# Antibody mutations at the interface with a Lentilactobacillus HTH merR-type domain-containing protein

Target (residues written without a prefix): MKLTLNETAARFNVTPAVIDDYIKNGLVPSRTDATAVADFDETDMYWMDMVHCFIENGSSIDDVKQLIKHCNI

Starting antibody Fv (heavy chain H: and light chain L:, each numbered sequentially): VH: QVQLVQSGAEVKKPGASVKVSCKASGYTSNILSIVWVRQAPGQGLEWMGDLFPVLDKAFYSENFKGRVTMTRDTSTSTVYMELSSLRSEDTAVYYCARQDPRNPWFDHWGQGTLVTVSS VL: DIQMTQSPSSLSASVGDRVTITCQASQDIYYSLSWYQQKPGKAPKLLIYYADNLEDGVPSRFSGSGSGQDYTLTISSLQPEDFATYYCLQSLNGRWTFGQGTKLEIK

The two are predicted to dock like this:
Amino acid sequence: MKLTLNETAARFNVTPAVIDDYIKNGLVPSRTDATAVADFDETDMYWMDMVHCFIENGSSIDDVKQLIKHCNI
Amino acid sequence: QVQLVQSGAEVKKPGASVKVSCKASGYTSNILSIVWVRQAPGQGLEWMGDLFPVLDKAFYSENFKGRVTMTRDTSTSTVYMELSSLRSEDTAVYYCARQDPRNPWFDHWGQGTLVTVSS
Amino acid sequence: DIQMTQSPSSLSASVGDRVTITCQASQDIYYSLSWYQQKPGKAPKLLIYYADNLEDGVPSRFSGSGSGQDYTLTISSLQPEDFATYYCLQSLNGRWTFGQGTKLEIK
């Protein structure tokens, strides 16, 4: 399964720019590029689900980066 | 591999509180969150909330009306779920489970803790 | 909240039968669905993640399918050890909802 950037943005009810910002901040460690050009697979969507949940519930970008660093991903 | 070991069964009176522990052992750096799920006798599974130990941040189900608190003790690799103002309908088996940072599902579960609320 | 309607609530089948269990979400959940098996007195066990991915160590007779709001667990040839209750779980946006469960009895 793969979702496009627009489908991913629709899934989270955000703009594509928000998704791109997550990637540029290193919040989707399964992505090997710094852009949202490639479609999103299951592993990308897992991180997107988690990141979005934290951000929507008031966590900072730095909090999420710390979590990712702790998990050695 | 990670193992989750929960505290033993508890018998409580209505209005009391219960605190159930979930101790992680083995390779614990792969725990993103600890989820709590309960199951009343003969009933299905009900999500209660989850705790992300690294951030000490918890998210709770609306169904518990602020009666649930989840905390951690990093020195013992233990998380706790405390449920207050107990009612008879809170009688259930309470499970903890882990969420792996690489997998968006709950792949390891504790053995369950029976909490009985009776007058 | 996203509601998950699981059906049937119970069924009986013979060893060797093909069995299907369905879950319907109240909105599109974009493959954010997993399936669990629970035997009496035991914790649930993960079978299928992200709609159609088989968990390591789970027999290949188990499979998942679906998209949008409609998801299916299939057991292609029922075995005696498959007697259990099965649950779906949606995990869209970190908000977890279990289906009501399907009790599978083997004749």

All structures and mutation effects here are computer predictions, not measurements.

## 1. H:Trp105 and L:Tyr30

The first mutant changes H:tryptophan 105 to tyrosine and L:tyrosine 30 to aspartate. The predicted effect is negative, so the starting design remains the parent.

L:Tyr30, in CDR-L1, rests against Arg11 in the parent, while H:Trp105 in CDR-H3 has no stable contact. The mutant cannot be placed reliably on the target, so its contacts are unknown. Losing the ring beside Arg11 may matter, but the mutations are not separated here.

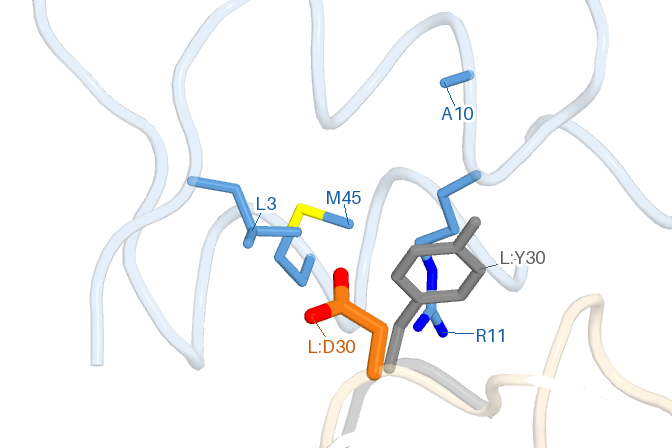
L:tyrosine 30 to aspartate, overlaid on the parent's pose near Ala10 and Arg11, with the old side chain gray, the new one orange and target residues blue. Here and below, any dashes link polar atoms that lie close in one sampled model; the discussion ignores those that don't recur across predictions.

## 2. L:Tyr30 and L:Asn93

Changing L:tyrosine 30 to tryptophan and L:asparagine 93 to leucine has a positive predicted effect. This mutant becomes the parent.

The larger ring of L:Trp30 covers Ala10 as well as Arg11. In CDR-L3, L:Asn93 only grazes the target, whereas leucine sits against Phe12 and His52 and makes a backbone hydrogen bond to Asp49. Both mutations plausibly bury more nonpolar surface, though their shares are unknown.

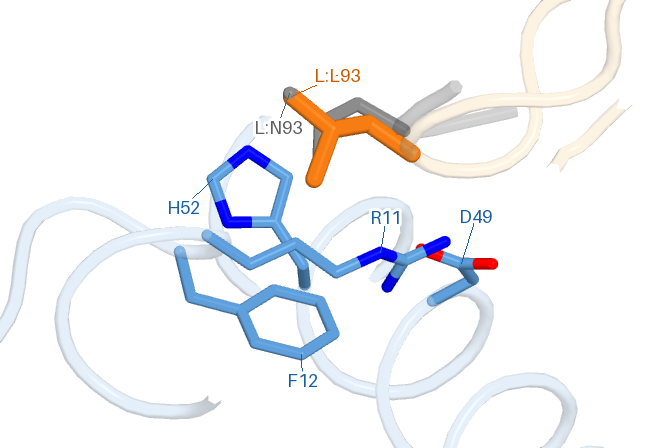
L:asparagine 93 to leucine, with Phe12, Asp49 and His52.

## 3. H:Trp105 and L:Leu92

Here H:tryptophan 105 to tyrosine is paired with L:leucine 92 to tyrosine. The predicted effect is strongly positive, and both are carried forward.

L:Tyr92 keeps the leucine's packing against Arg11 and adds a hydrogen bond to that residue's backbone. Position H:105 still has no stable contact, but H:Gln99 now hydrogen-bonds to Tyr46 and H:Leu32 reaches Trp47. The new bond at L:92 is an appealing explanation, although H:Tyr105 could help indirectly.

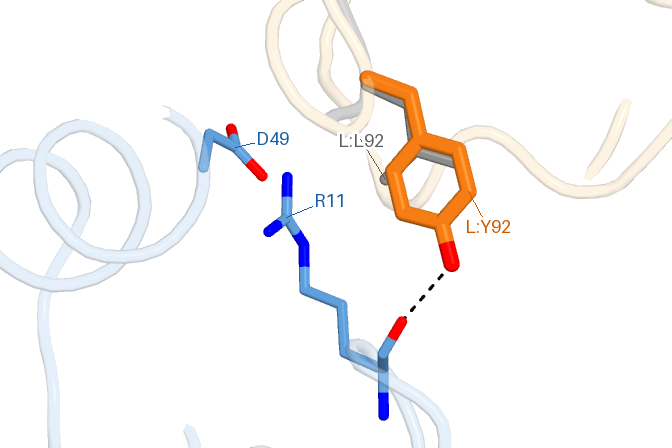
L:leucine 92 to tyrosine, with Arg11 and Asp49.

## 4. L:Ser91 and L:Tyr92

With L:serine 91 to alanine and L:tyrosine 92 to glutamate, the predicted effect is strongly negative. The parent stays.

Position L:91 is marginal to the interface either way. L:Glu92 gives up the packing and hydrogen bond at Arg11 and merely brushes Asp49, which shares its charge. L:Leu93 also leaves Phe12. Losing the tyrosine is the likelier cause.

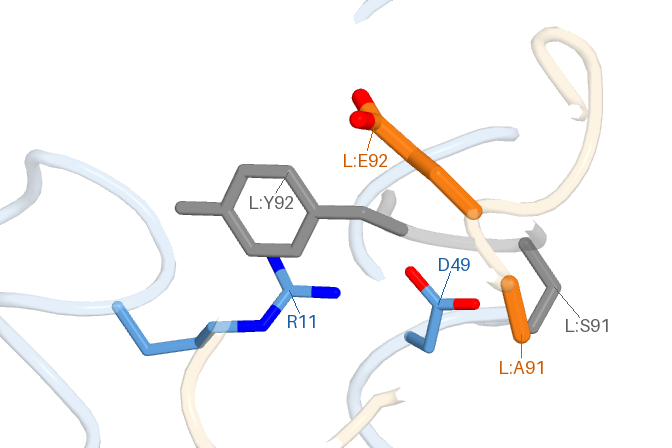
L:tyrosine 92 to glutamate and L:serine 91 to alanine, with Arg11 and Asp49.

## 5. L:Leu93 and L:Gly94

A large negative effect is predicted for L:leucine 93 to lysine plus L:glycine 94 to glutamine, and neither is kept.

L:Gln94 reaches Met50, which the glycine does not, but L:Lys93 loses the leucine's hold on Phe12, His52 and Asp49. A charged tip probably suits this aromatic patch poorly. Replacing glycine could also strain the loop.

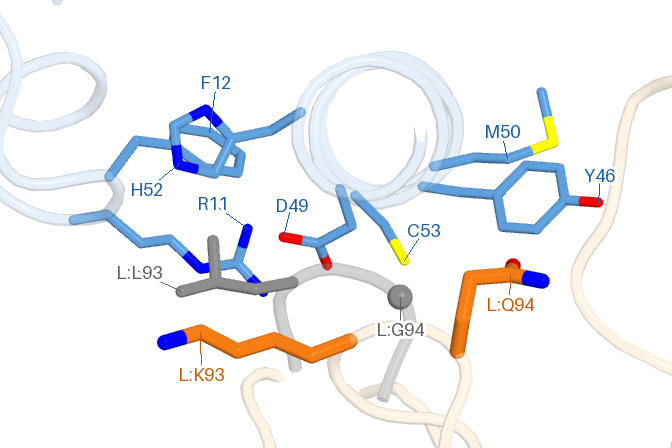
L:leucine 93 to lysine and L:glycine 94 to glutamine, with Phe12, Asp49, Met50 and His52.

## 6. H:Phe59 and L:Tyr92

This mutant takes H:phenylalanine 59 to leucine and L:tyrosine 92 to arginine. Its predicted effect is strongly negative, leaving the parent in place.

In CDR-H2, H:Leu59 keeps Asn57 but trades Phe54 for Cys53, giving up an aromatic pairing. L:Arg92 still hydrogen-bonds to the Arg11 backbone, yet no longer packs there and brings like charges together. H:Leu32 also loses Tyr46 and Trp47. Either mutation could be responsible.

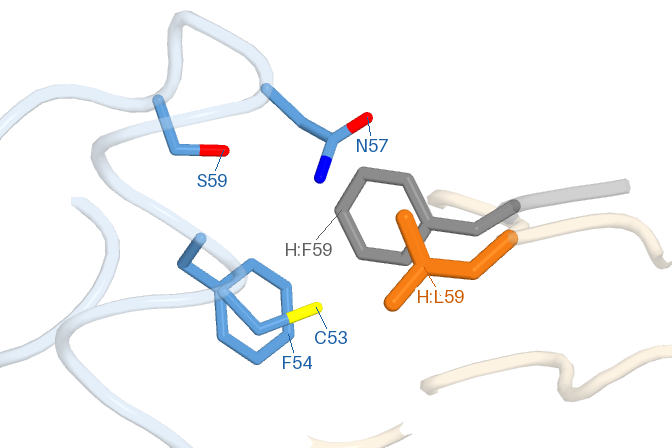
H:phenylalanine 59 to leucine, with Cys53, Phe54 and Asn57.

## 7. H:Thr28 and L:Leu93

For H:threonine 28 to lysine with L:leucine 93 to phenylalanine, the predicted effect is strongly negative. Both are dropped.

Neither residue at H:28, in CDR-H1, has a lasting target contact. L:Phe93 still lies against Phe12 and His52, though without the backbone bond to Asp49. Farther away, H:Leu32 leaves Trp47 and H:Lys57 loses a salt bridge to Asp63. These changes do not reveal which mutation is costly.

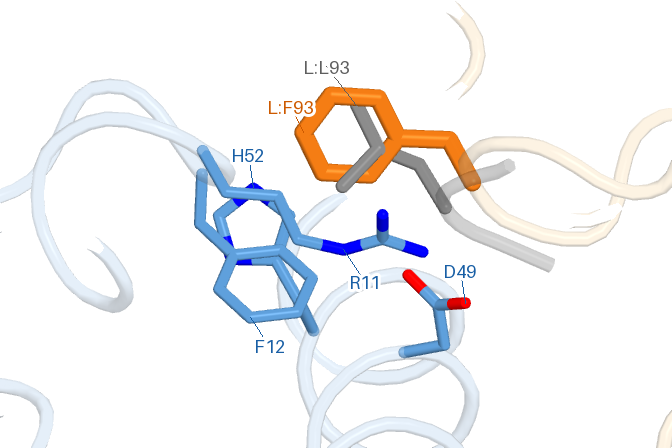
L:leucine 93 to phenylalanine, with Phe12, Asp49 and His52.

## 8. H:Leu32 and L:Ser32

Mutating H:leucine 32 to aspartate and L:serine 32 to aspartate gives a strongly negative predicted effect, so the parent is unchanged.

In the parent, H:Leu32 nestles among Tyr46, Trp47, Met50 and Leu67, and L:Ser32 hydrogen-bonds to Arg11. The mutant has no dependable pose. Burying a carboxylate in that hydrophobic patch should be expensive, though the light-chain mutation may contribute.

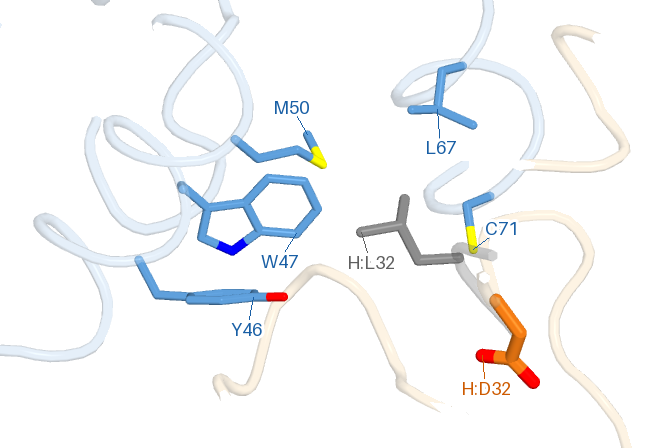
H:leucine 32 to aspartate, with Tyr46, Trp47, Met50 and Leu67.

## 9. L:Trp30

On its own, L:tryptophan 30 to aspartate has a large negative predicted effect. The tryptophan stays.

L:Asp30 does form a salt bridge with Arg11, but the packing over Ala10 and Arg11 disappears, along with L:Tyr92's hydrogen bond. An exposed ion pair, competing with water, apparently cannot replace a broad ring here. That fits the first mutant too.

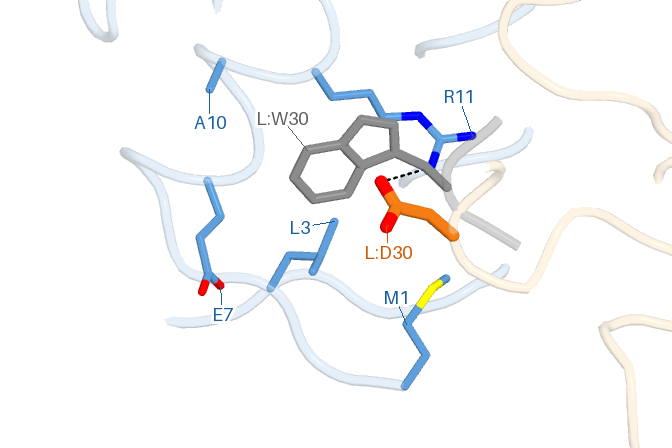
L:tryptophan 30 to aspartate, with Ala10 and Arg11.

## 10. L:Leu93

Now L:leucine 93 to phenylalanine is made alone. The predicted effect is essentially neutral, and the parent keeps leucine.

Phenylalanine preserves the contacts with Phe12, His52 and Asp49, and L:Arg95 gains a salt bridge to Glu56 without evident benefit. Since the ring is tolerated, mutant 7's decline points to H:Lys28 or to the combination.

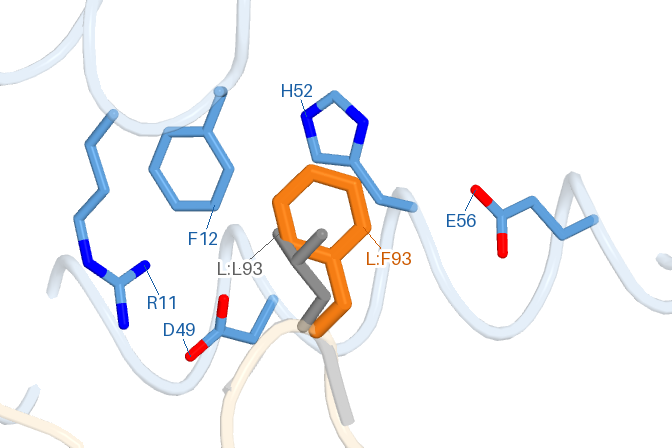
L:leucine 93 to phenylalanine, with Phe12, Asp49, His52 and Glu56.

## 11. H:Ser29

The predicted effect of H:serine 29 to phenylalanine is negative, and the mutation is discarded.

The serine, in CDR-H1, skims Cys71 and Asn72, while the phenylalanine finds no stable partner. H:Val54 loses Gln66, and H:Gln99 loses its bond to Tyr46. The added bulk may shift the heavy-chain loops without burying anything useful.

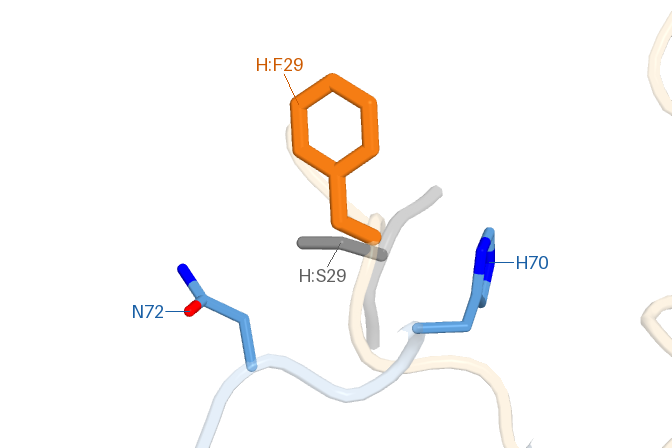
H:serine 29 to phenylalanine, with His70 and Asn72.

## 12. L:Tyr50

Changing L:tyrosine 50 to methionine is predicted to have a negative effect. The parent is retained.

This CDR-L2 tyrosine lies against Met1 and Glu42. Methionine keeps Glu42 but swaps Met1 for Met45. L:Asp52 also ends up near the like-charged Glu42, and the H:Gln99 bond to Tyr46 is lost. A rigid ring may hold this edge in place better than a flexible chain.

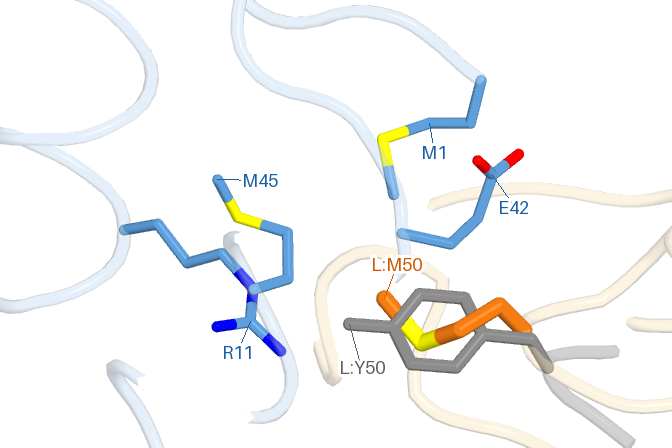
L:tyrosine 50 to methionine, with Met1, Glu42 and Met45.

## 13. L:Tyr92 and L:Leu93

Together, L:tyrosine 92 to aspartate and L:leucine 93 to tryptophan have a strongly negative predicted effect. Neither is adopted.

L:Asp92 lets go of Arg11 and finds no steady replacement. L:Trp93 packs against Tyr46, Asp49, Met50 and Cys53 instead of Phe12 and His52, suggesting it is too large for the leucine's site. Every charged replacement of L:Tyr92 so far accompanies a large decline, though always alongside another mutation.

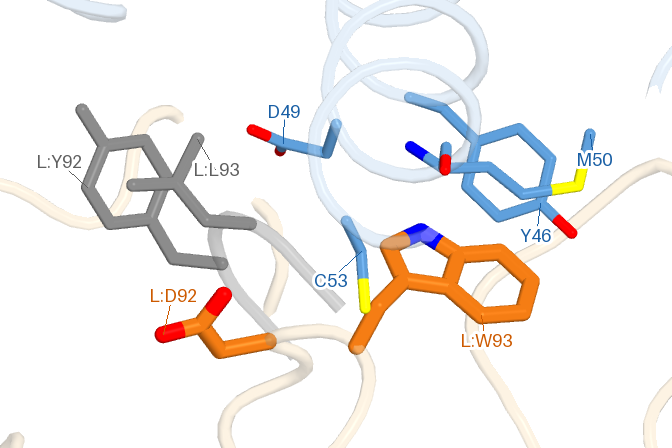
L:leucine 93 to tryptophan and L:tyrosine 92 to aspartate, with the parent overlaid on the mutant's pose near Tyr46, Asp49, Met50 and Cys53.

## 14. H:Asp107

For H:aspartate 107 to phenylalanine, the predicted effect is strongly positive. This mutant is the new parent.

Neither side chain at this CDR-H3 position makes a stable target contact, so direct contacts do not explain the gain. Elsewhere, H:Asn30 now packs against His70 and hydrogen-bonds to its backbone, and H:Leu32 reaches Cys71, while CDR-H2 sheds some contact with Gln66 and Leu67. The mutation may reseat the loops, or help by removing a negative charge from an antibody facing an acidic target.

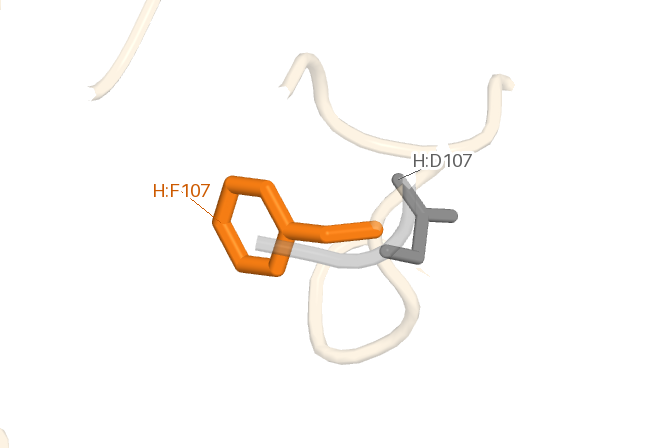
H:aspartate 107 to phenylalanine, with no target residue near enough to show.

## 15. H:Phe52

With H:phenylalanine 52 to tyrosine, the predicted effect is about neutral, so phenylalanine stays.

Both rings sit against Met50 and Phe54 from CDR-H2. Tyrosine also reaches Leu67, but its hydroxyl gains no hydrogen bond to the target. H:Tyr105 loses its packing on Tyr46, as does L:Trp30 on Glu7, so the changes may cancel.

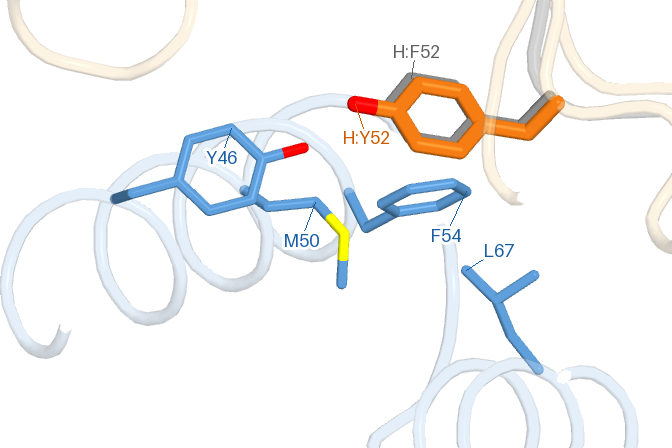
H:phenylalanine 52 to tyrosine, with Tyr46, Met50, Phe54 and Leu67.

## What the predictions favor

The best design is mutant 14, which carries H:Tyr105, H:Phe107, L:Trp30, L:Tyr92 and L:Leu93. It has a confidently modelled interface and is predicted to be far better than the start.

Final sequence: VH: QVQLVQSGAEVKKPGASVKVSCKASGYTSNILSIVWVRQAPGQGLEWMGDLFPVLDKAFYSENFKGRVTMTRDTSTSTVYMELSSLRSEDTAVYYCARQDPRNPYFFHWGQGTLVTVSS VL: DIQMTQSPSSLSASVGDRVTITCQASQDIWYSLSWYQQKPGKAPKLLIYYADNLEDGVPSRFSGSGSGQDYTLTISSLQPEDFATYYCLQSYLGRWTFGQGTKLEIK

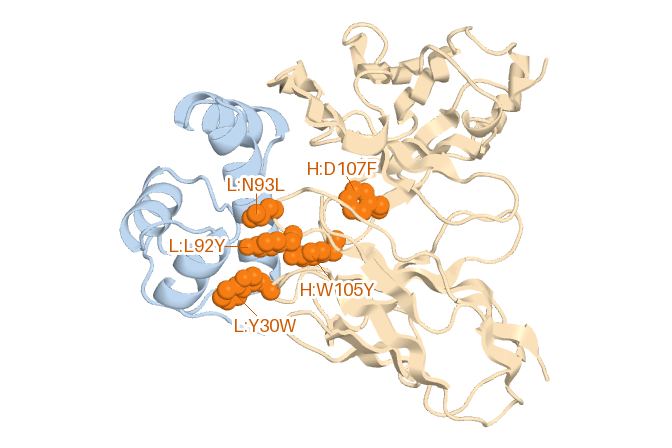
The final complex, with the target pale blue, the antibody pale orange and the mutated side chains as orange spheres.

On the heavy chain, the predictions favor nonpolar side chains against the target's helical face: H:Leu32 among Tyr46, Trp47, Met50 and Leu67, phenylalanine or tyrosine at H:52, and H:Leu55 and H:Phe59 beside Phe54. H:Asn30 adds hydrogen bonding at His70, and H:Gln99 and H:Tyr105 engage Tyr46. Away from the contact surface, phenylalanine is much preferred to aspartate at H:107.

On the light chain, they favor surrounding Arg11 with rings, namely L:Trp30 and L:Tyr92, the latter also bonding to its backbone. The Phe12 and His52 patch takes leucine or phenylalanine at L:93, and tyrosine is preferred to methionine at L:50.

The predictions argue against trading packing for charge, even where a salt bridge forms. That is clearest at L:30, and suggested by paired mutations at H:32, L:92 and L:93. They also discourage bulk at H:29 and, less certainly, tryptophan at L:93 and lysine at H:28.